The target is a head-tail adaptor protein from Alphaproteobacteria.

Target sequence: MTPPVLKHRLVLETPMSMPDGAGGQTASWAVLGILWGELMPRTGRETTGETGPLSTASYRIMVRAAPPGQSNRPAPGQRLLLGLRRFRILVVTEADTQGRYLSCLSEEEVAS

Starting minibinder, 83 residues: SRLDRALNDPKKRTKLLEQLLKSTNAVAEGSEDYKEFVEAIRAGKVIVKPVGGYYQLFVENVPPNEGNLFFTEEELIEALEKL

Modelled complex:
């Protein structure tokens, strides 16, 4: 495997719930750490044409693997930020047999 | 070990950590982040800490969960062999 070029500085965040003062909960995000990554748009899950066009916001994000238990090791349900761009992590897999890289299958969220 | 001796020798440590960044592409060469890491390595500001079968590298006075990197022991040994 050719080593990925990890040129993007990404912020890893985990979801958390906070009381809203009215007996309910509001969603918020807590920063876990910084990662450098390579973003690759995913076209392998789509046929030609627009049969799955909204998944065109899907990305494979390659990062260095932090060991299990480290706060900056990405997990499903967390998100990665590249400036104002937000990527929700769906699946995390080991990208290599030596534990050097993780592959994060992610979907980009529309900024609001 | 040879790795321990290299990490404790300031001149060899600098060469080892620069080689490690270059050979792994952990931060893209030519980026501002890469330049900042290299400057920190040369200034002796990078801390190397063993963690769970990895080595954690981070810059002194920066919180470890912000802008740190993990490398396998094999990667450090490979970088040492290229010196």
């Amino acid at each position: 495997m050719t080593p990925p070029v990890l040129k993007h500085r990404l912020v890893l965040e985990t979801p958390m719930s906070m009381p809203d003062g009215a007996g309910g909960q509001t969603a918020s995000w807590a920063v876990l750490g910084i990662l450098w990554g390579e973003l690759m748009p995913r076209t392998g899950r789509e046929t030609t044409g627009e049969t799955g066009p909204l998944s065109t916001a899907s990305y494979r994000i390659m990062v260095r693997a932090a060991p299990p238990g480290q706060s900056n090791r990405p997990a499903p349900g967390q998100r990665l930020l590249l400036g104002l761009r937000r990527f929700r992590i769906l699946v995390v897999t080991e990208a290599d047999t030596q534990g050097r890289y993780l592959s994060c299958l992610s979907e980009e969220e529309v900024a609001s | 070990s040879r790795l321990d001796r290299a990490l404790n020798d300031p001149k060899k440590r600098t060469k080892l950590l620069e080689q490690l960044l270059k050979s792994t592409n952990a931060v893209a060469e030519g980026s501002e982040d890469y330049k900042e890491f290299v400057e920190a390595i040369r200034a002796g500001k990078v801390i190397v800490k063993p963690v769970g079968g990895y080595y954690q590298l981070f810059v002194e006075n920066v919180p470890p969960n912000e802008g740190n990197l993990f490398f396998t022991e094999e990667e450090l040994i490979e970088a040492l062999e290229k010196l």

The site on the target spans strands and loops. The strands present hydrophobic I34 and W36 along with basic K7, R9 and R64, while the loops contribute A65, A66, P67, Q70, N72 and the stretch from Q98 to R100.

All structures and binding changes here are computational predictions, not measurements. Each design is built on and compared with the baseline, the best sequence so far.

## Design 1

T24→Q, G52→T and E75→Y together are strongly disfavored by the calculation. In the starting binder, helical T24 makes a backbone hydrogen bond to target Y101, loop residue G52 grazes target P67, and helical E75 forms salt bridges with target R64 and R100. The variant cannot be placed reliably. Removing an acid that pairs with arginines is a plausible cause, but the replacements are not separated.

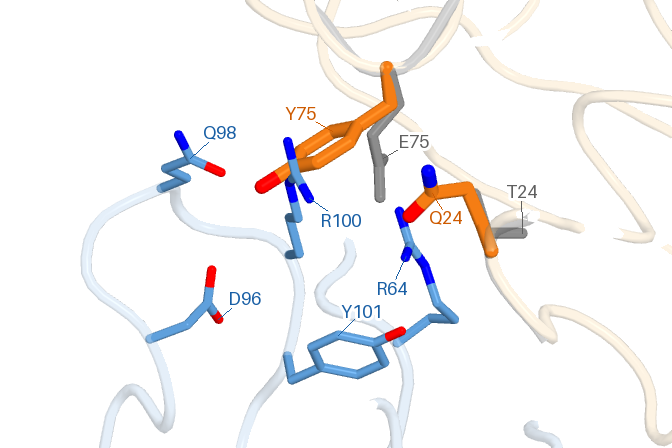
T24→Q and E75→Y laid onto the starting pose near target R64, D96, Q98, R100 and Y101, with old side chains gray, new ones orange and target residues blue. Throughout, dashed lines are the polar contacts of just the one model drawn; the description keeps to bonds found in a majority of the models.

## Design 2

The calculation disfavors V27→G with F37→L. Loop residue V27 rests against target W36, a contact glycine cannot keep, and neighboring binder A26 also leaves target R64. In helix 3, leucine still meets W36 as phenylalanine did. A looser loop that covers less of the indole may be responsible, though the leucine could contribute.

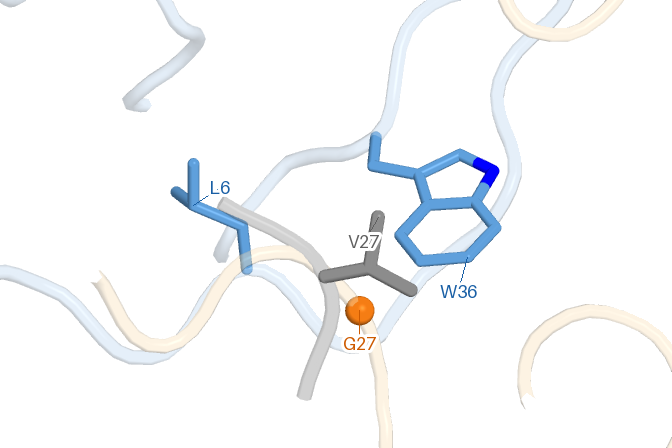
V27→G with target L6 and W36.

## Design 3

V51→E leaves the calculation essentially unchanged. Valine in strand 1 only brushes target P67 and Q70, whereas glutamate hydrogen-bonds to Q70. The new bond may just repay the cost of taking water away from a carboxylate. The starting sequence remains the baseline.

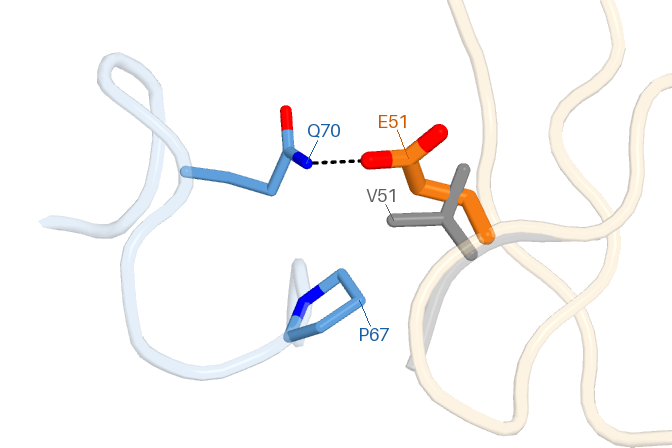
V51→E with target P67 and Q70.

## Design 4

N25→G, V51→I and G67→T are favored as a set and become the baseline. All three sit at the margin of the interface. Loop position 25 gives up faint contacts with target P3 and P4 but stays near L6, strand position 51 stays near target Q70, and loop position 67 near target W36. These slight contacts do not explain the gain.

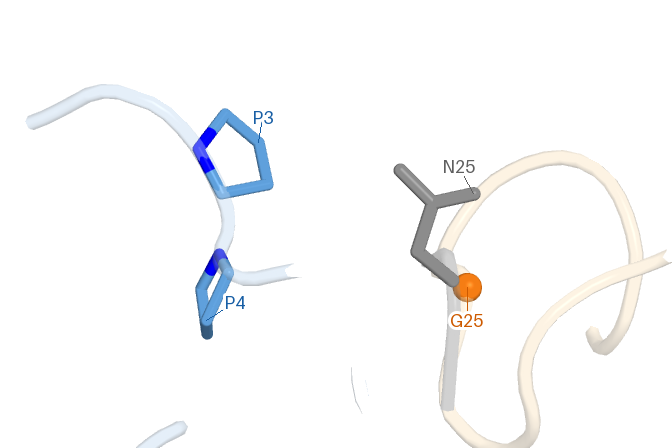
N25→G with target P3 and P4.

## Design 5

T67→I is favored by the calculation and carried forward. The residue's own light contact moves from target W36 to I34, a suitable neighbor for a side chain that has lost its hydroxyl. Elsewhere, binder A28 and S31 settle against target W36, and binder D33 gains a salt bridge with target R9. Binder T24, A28 and F37 lose their contacts with target Y101, K7 and W36, respectively. The benefit may come from this wider reseating.

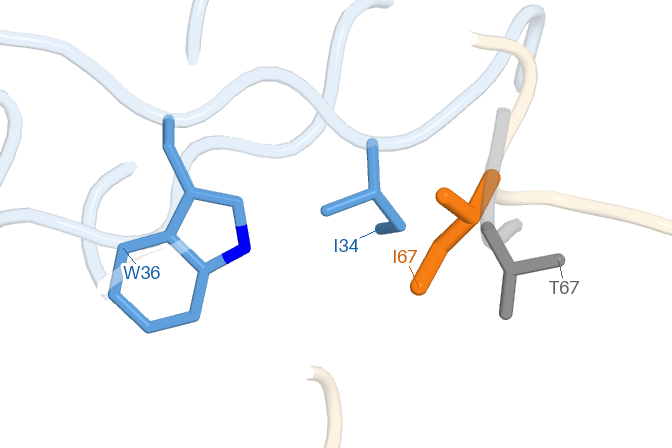
T67→I with target I34 and W36.

## Design 6

Combining A28→P with E78→Q gives a favored design, which becomes the baseline. Proline keeps alanine's contact with target W36 and may stiffen the loop while offering its ring to the indole. In helix 4, glutamine gives up the salt bridge to target R100, and binder E75 loses its own bridge to that arginine. Binder Y54 gains contact with target A65. Charge pairing with R100 thus appears dispensable, although neither replacement can be credited alone.

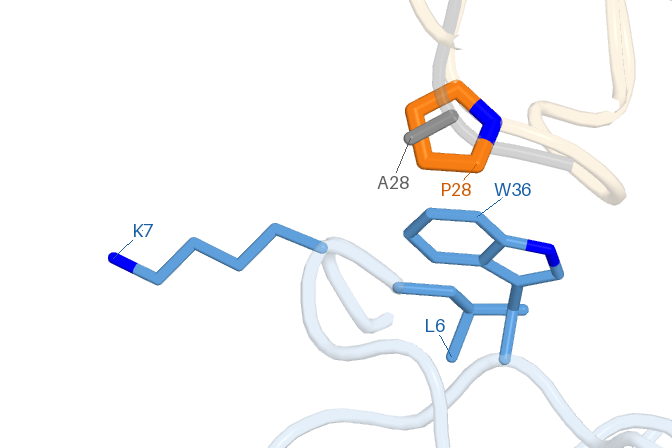
A28→P with target L6, K7 and W36.

## Design 7

A26→Q with T72→L is disfavored by the calculation. Both are loop positions: glutamine lies against target R64 as alanine did, and leucine makes firmer contact with target Q98 and R100 than threonine. Binder E74 and E75 gain salt bridges to R100, but binder F71 leaves target R64 and binder Y54 stops packing against target A65 and G99. The losses seem to outweigh the additions.

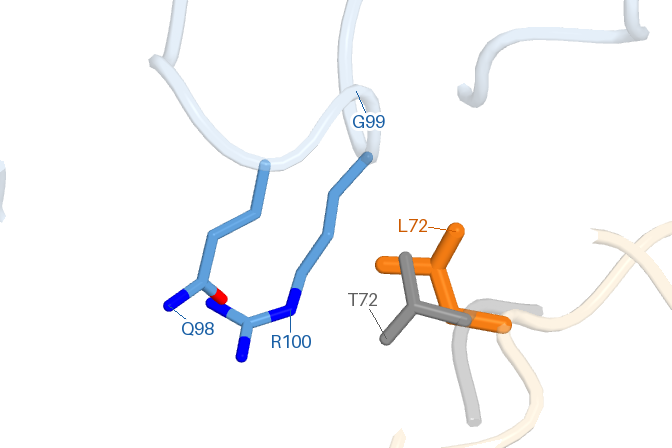
T72→L with target Q98, G99 and R100.

## Design 8

I51→M, N68→Y and E75→D come out disfavored, even though each adds contacts. Methionine reaches target Q70, and tyrosine keeps the loop's backbone bond to target N72 while leaning on that residue and hydrogen-bonding to target S71. Aspartate pairs with both target R64 and R100. Binder Y54, however, again loses its packing against target A65 and G99, perhaps a sign of a less suitable overall fit.

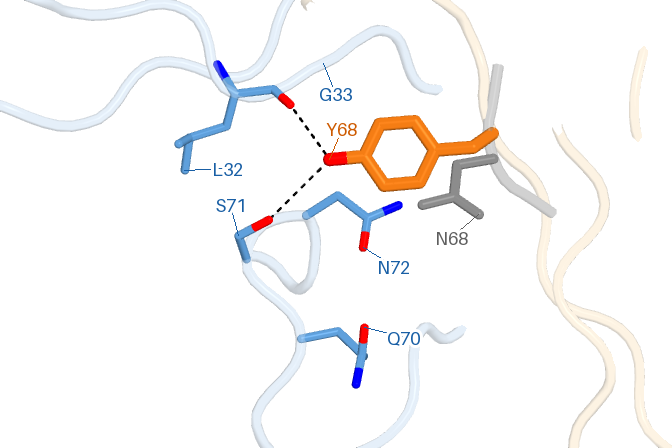
N68→Y with target L32, G33, Q70, S71 and N72.

## Design 9

On its own, A26→L is disfavored by the calculation. Leucine still touches target R64, but binder F71 no longer does, and binder Y54 loses its packing against target A65 and G99. A new salt bridge from binder E74 to target R100 does not compensate. The resemblance to design 7 suggests that a larger residue at position 26 disturbs the surrounding interface.

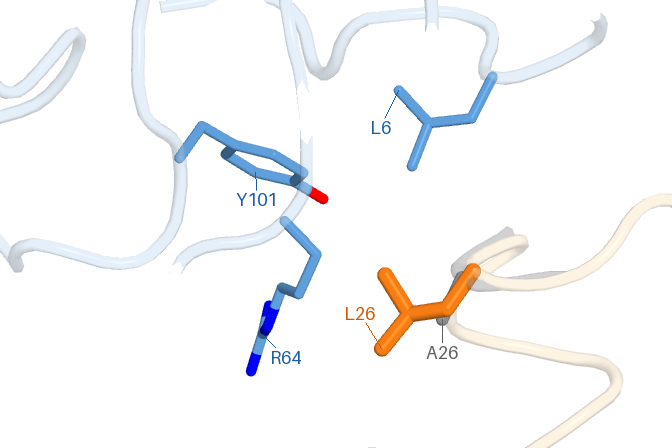
A26→L with target L6, R64 and Y101.

## Design 10

N68→Q makes no appreciable difference, and asparagine stays. This loop residue hydrogen-bonds to target N72 through the backbone in both versions, which probably explains why lengthening the amide side chain matters so little.

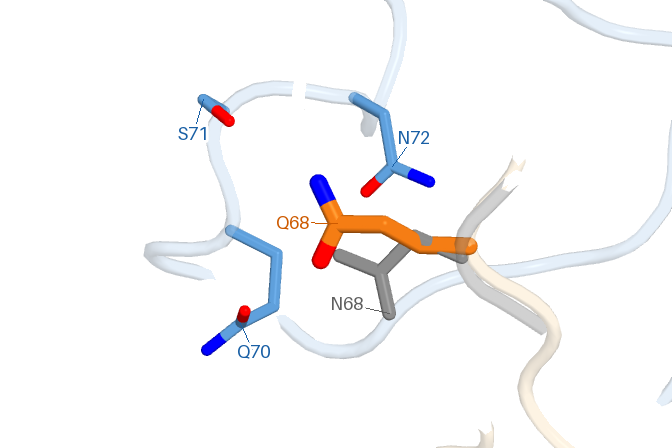
N68→Q with target Q70, S71 and N72.

## Design 11

With I51→L, the calculation is indifferent. Both isomers only skim target P67 and Q70, so the position of the branch seems unimportant. Binder Y54 loses its contact with target A65 at no evident cost. The baseline keeps isoleucine.

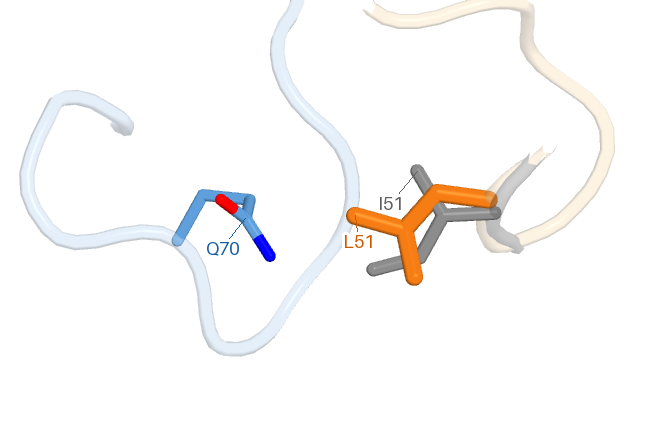
I51→L with target Q70.

## Design 12

A26→D is disfavored. Aspartate retains alanine's contact with target R64 and adds a salt bridge to it, while binder E74 pairs with target R100. Yet binder Y54 loses its packing against target A65 and G99, along with its hydrogen bond to the G99 backbone. Amide, hydrophobic and acidic side chains at position 26 have now all appeared in disfavored designs, suggesting that small size matters more here than complementary charge.

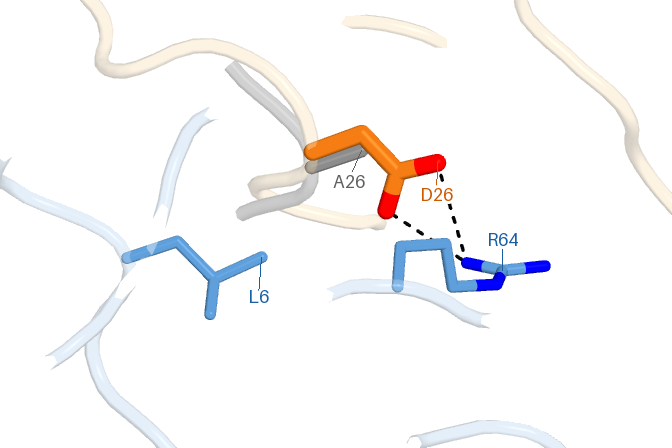
A26→D with target L6 and R64.

## Design 13

G25→Q plus F71→D is heavily disfavored by the calculation, and no dependable binding pose emerges. In the baseline, G25 lies lightly against target L6, and F71 in strand 3 supports target R64. Aspartate could in principle pair with arginine, but it removes a broad aromatic surface and suits a strand poorly. Losing glycine's backbone freedom may also contribute.

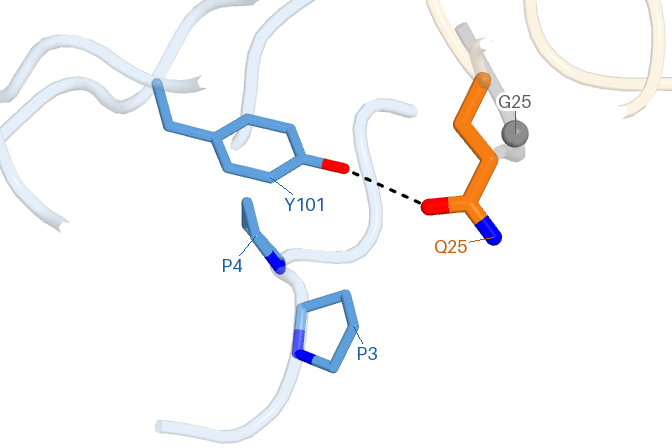
G25→Q with target P3, P4 and Y101.

## Design 14

N65→W is neither favored nor disfavored, and is not kept. Asparagine in this loop skirts the target strand from V31 to I34, whereas tryptophan presses against V31, G33 and I34. Binder I67, which in the current baseline rests against target I34, loses that contact, so one hydrophobic interaction may simply substitute for another.

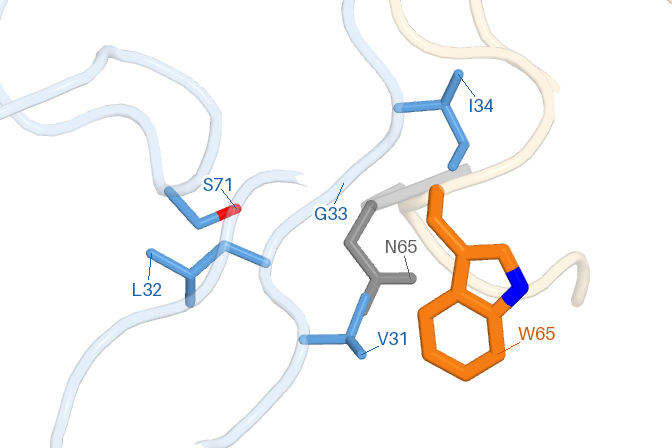
N65→W with target V31, L32, G33, I34 and S71.

## Design 15

G52→R comes out level with the baseline. Glycine has only a glancing contact with target P67, while arginine reaches from the loop to hydrogen-bond with the backbone of target P68. Binder Y54 loses target A65. Restraining a long, flexible side chain may cost about what the bond returns, and glycine stays.

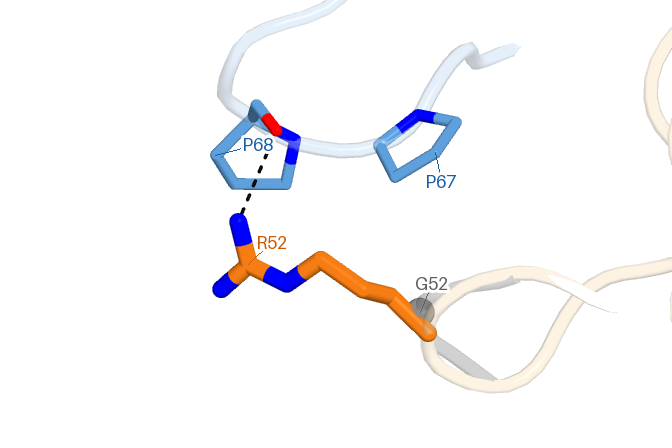
G52→R with target P67 and P68.

## Design 16

Y54→M, E66→I and F70→Y are neutral in combination and are not adopted. In strand 2, methionine keeps target P67 but loses tyrosine's contacts with A65 and G99. Loop position 66 drifts away from target I34. In strand 3, tyrosine preserves phenylalanine's backbone bond to target R64 and its packing against A66, P67 and Q70, adding hydrogen bonds to Q70 and N72. Binder I51 closes on target Q70, while binder N68 loses its bond to N72. Gains and losses may cancel.

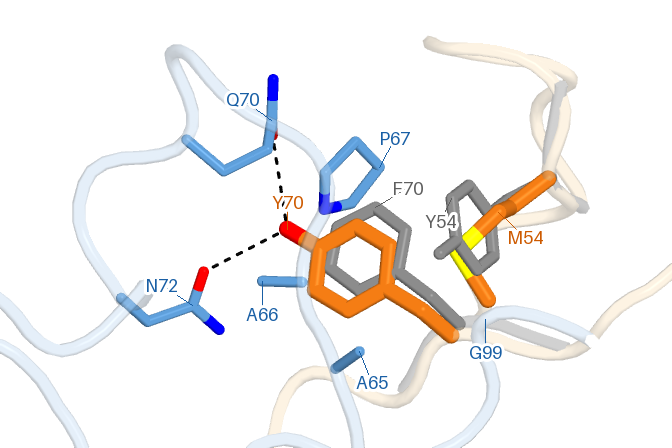
F70→Y and Y54→M with target A65, A66, P67, Q70, N72 and G99.

## Design 17

For K11→E with E18→L, the calculation shows no preference, and the baseline stands. Both positions lie in helix 2 and make no lasting contact with the target before or after, consistent with their tolerating these changes in charge.

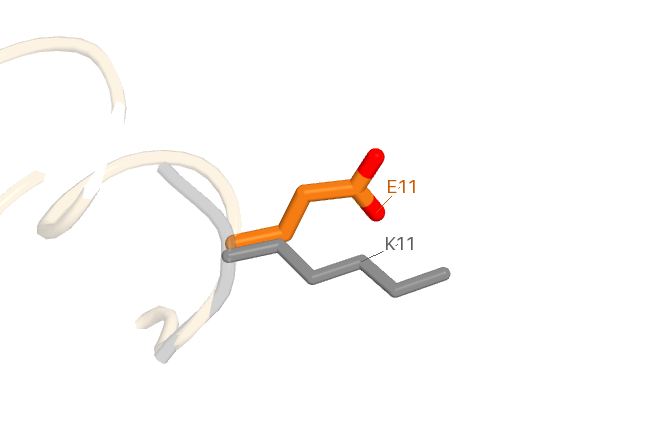
K11→E, with no target residue close enough to be drawn.

## Design 18

Together, I51→V, G52→P and T72→Y are disfavored by the calculation. Tyrosine goes beyond threonine's faint contacts, hydrogen-bonding to the backbone of target Q98 and G99 and lying against R100. Positions 51 and 52 lose touch with the target. Binder A26, S31 and D33 lose packing against target R64, W36 and R9, respectively, while binder P28 gains target K7 and binder I67 gains target W36. Either the rigid proline or the bulky tyrosine could be shifting the binder.

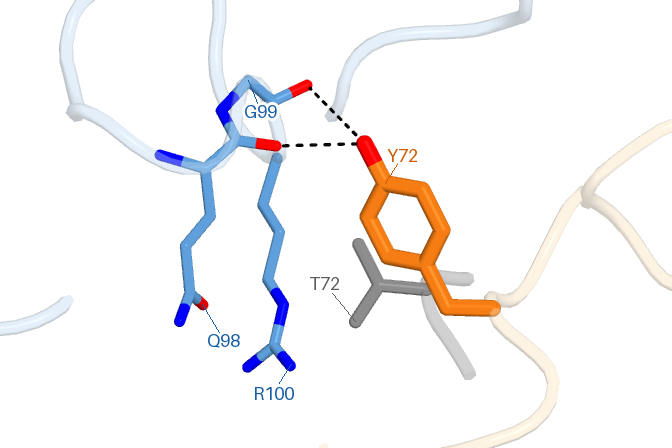
T72→Y with target Q98, G99 and R100.

## Design 19

G52→L, Y54→M and E66→I leave the outcome about the same and are not retained. Leucine and isoleucine turn marginal loop contacts into packing against target P67 and I34, respectively. Methionine again keeps only target P67, and binder I67 loses target I34. As in design 14, hydrophobic contact seems to be redistributed without a net benefit.

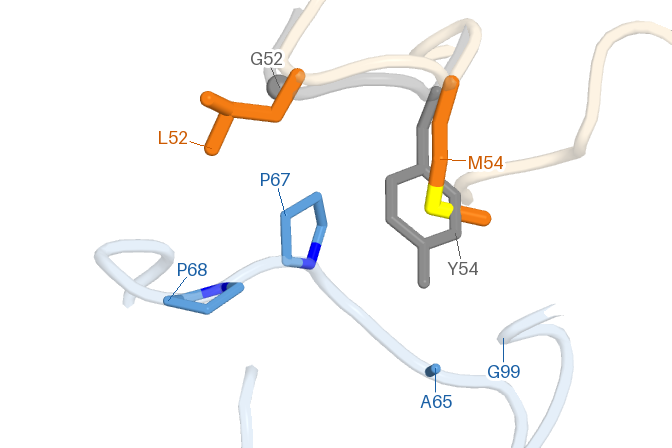
Y54→M and G52→L with target A65, P67, P68 and G99.

## The resulting binder

The best of the series is design 6, which carries N25→G, A28→P, V51→I, G67→I and E78→Q. The calculation strongly favors it over the start, and its interface is predicted with confidence.

Final sequence: SRLDRALNDPKKRTKLLEQLLKSTGAVPEGSEDYKEFVEAIRAGKVIVKPIGGYYQLFVENVPPNEINLFFTEEELIQALEKL

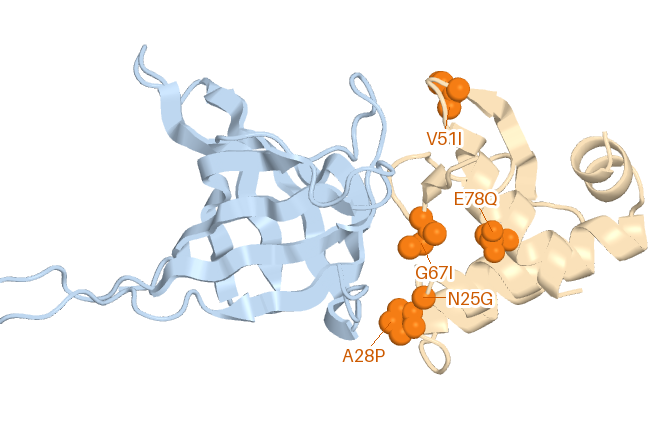
The whole final complex, with the target pale blue, the binder pale orange and side chains that differ from the start as orange spheres.

The predictions favor a binder that surrounds target W36 with compact side chains, here V27, P28 and S31, and supplies an acid, D33, that hydrogen-bonds to the indole and pairs with target R9. Beside target I34, hydrophobic isoleucine is preferred to threonine at binder position 67.

Around target R64, the favored arrangement is a small A26, an aromatic F71 and an acidic E75, with a backbone hydrogen bond from F70. Of these, only position 26 is tested alone. The rings of binder F70 and Y54 cover the target loop around P67, with Y54 also reaching target G99, although tyrosine at 70 and methionine at 54 are tolerated in combinations.

The predictions argue against enlarging position 26 and, from combined replacements only, against stripping the side chain from 27, the ring from 71 or the charge from 75, or adding bulk at 72. Extra contacts from peripheral positions 51, 52 and 65 bring no computed gain by themselves, and new salt bridges to target R100 do not rescue designs that disturb the central packing.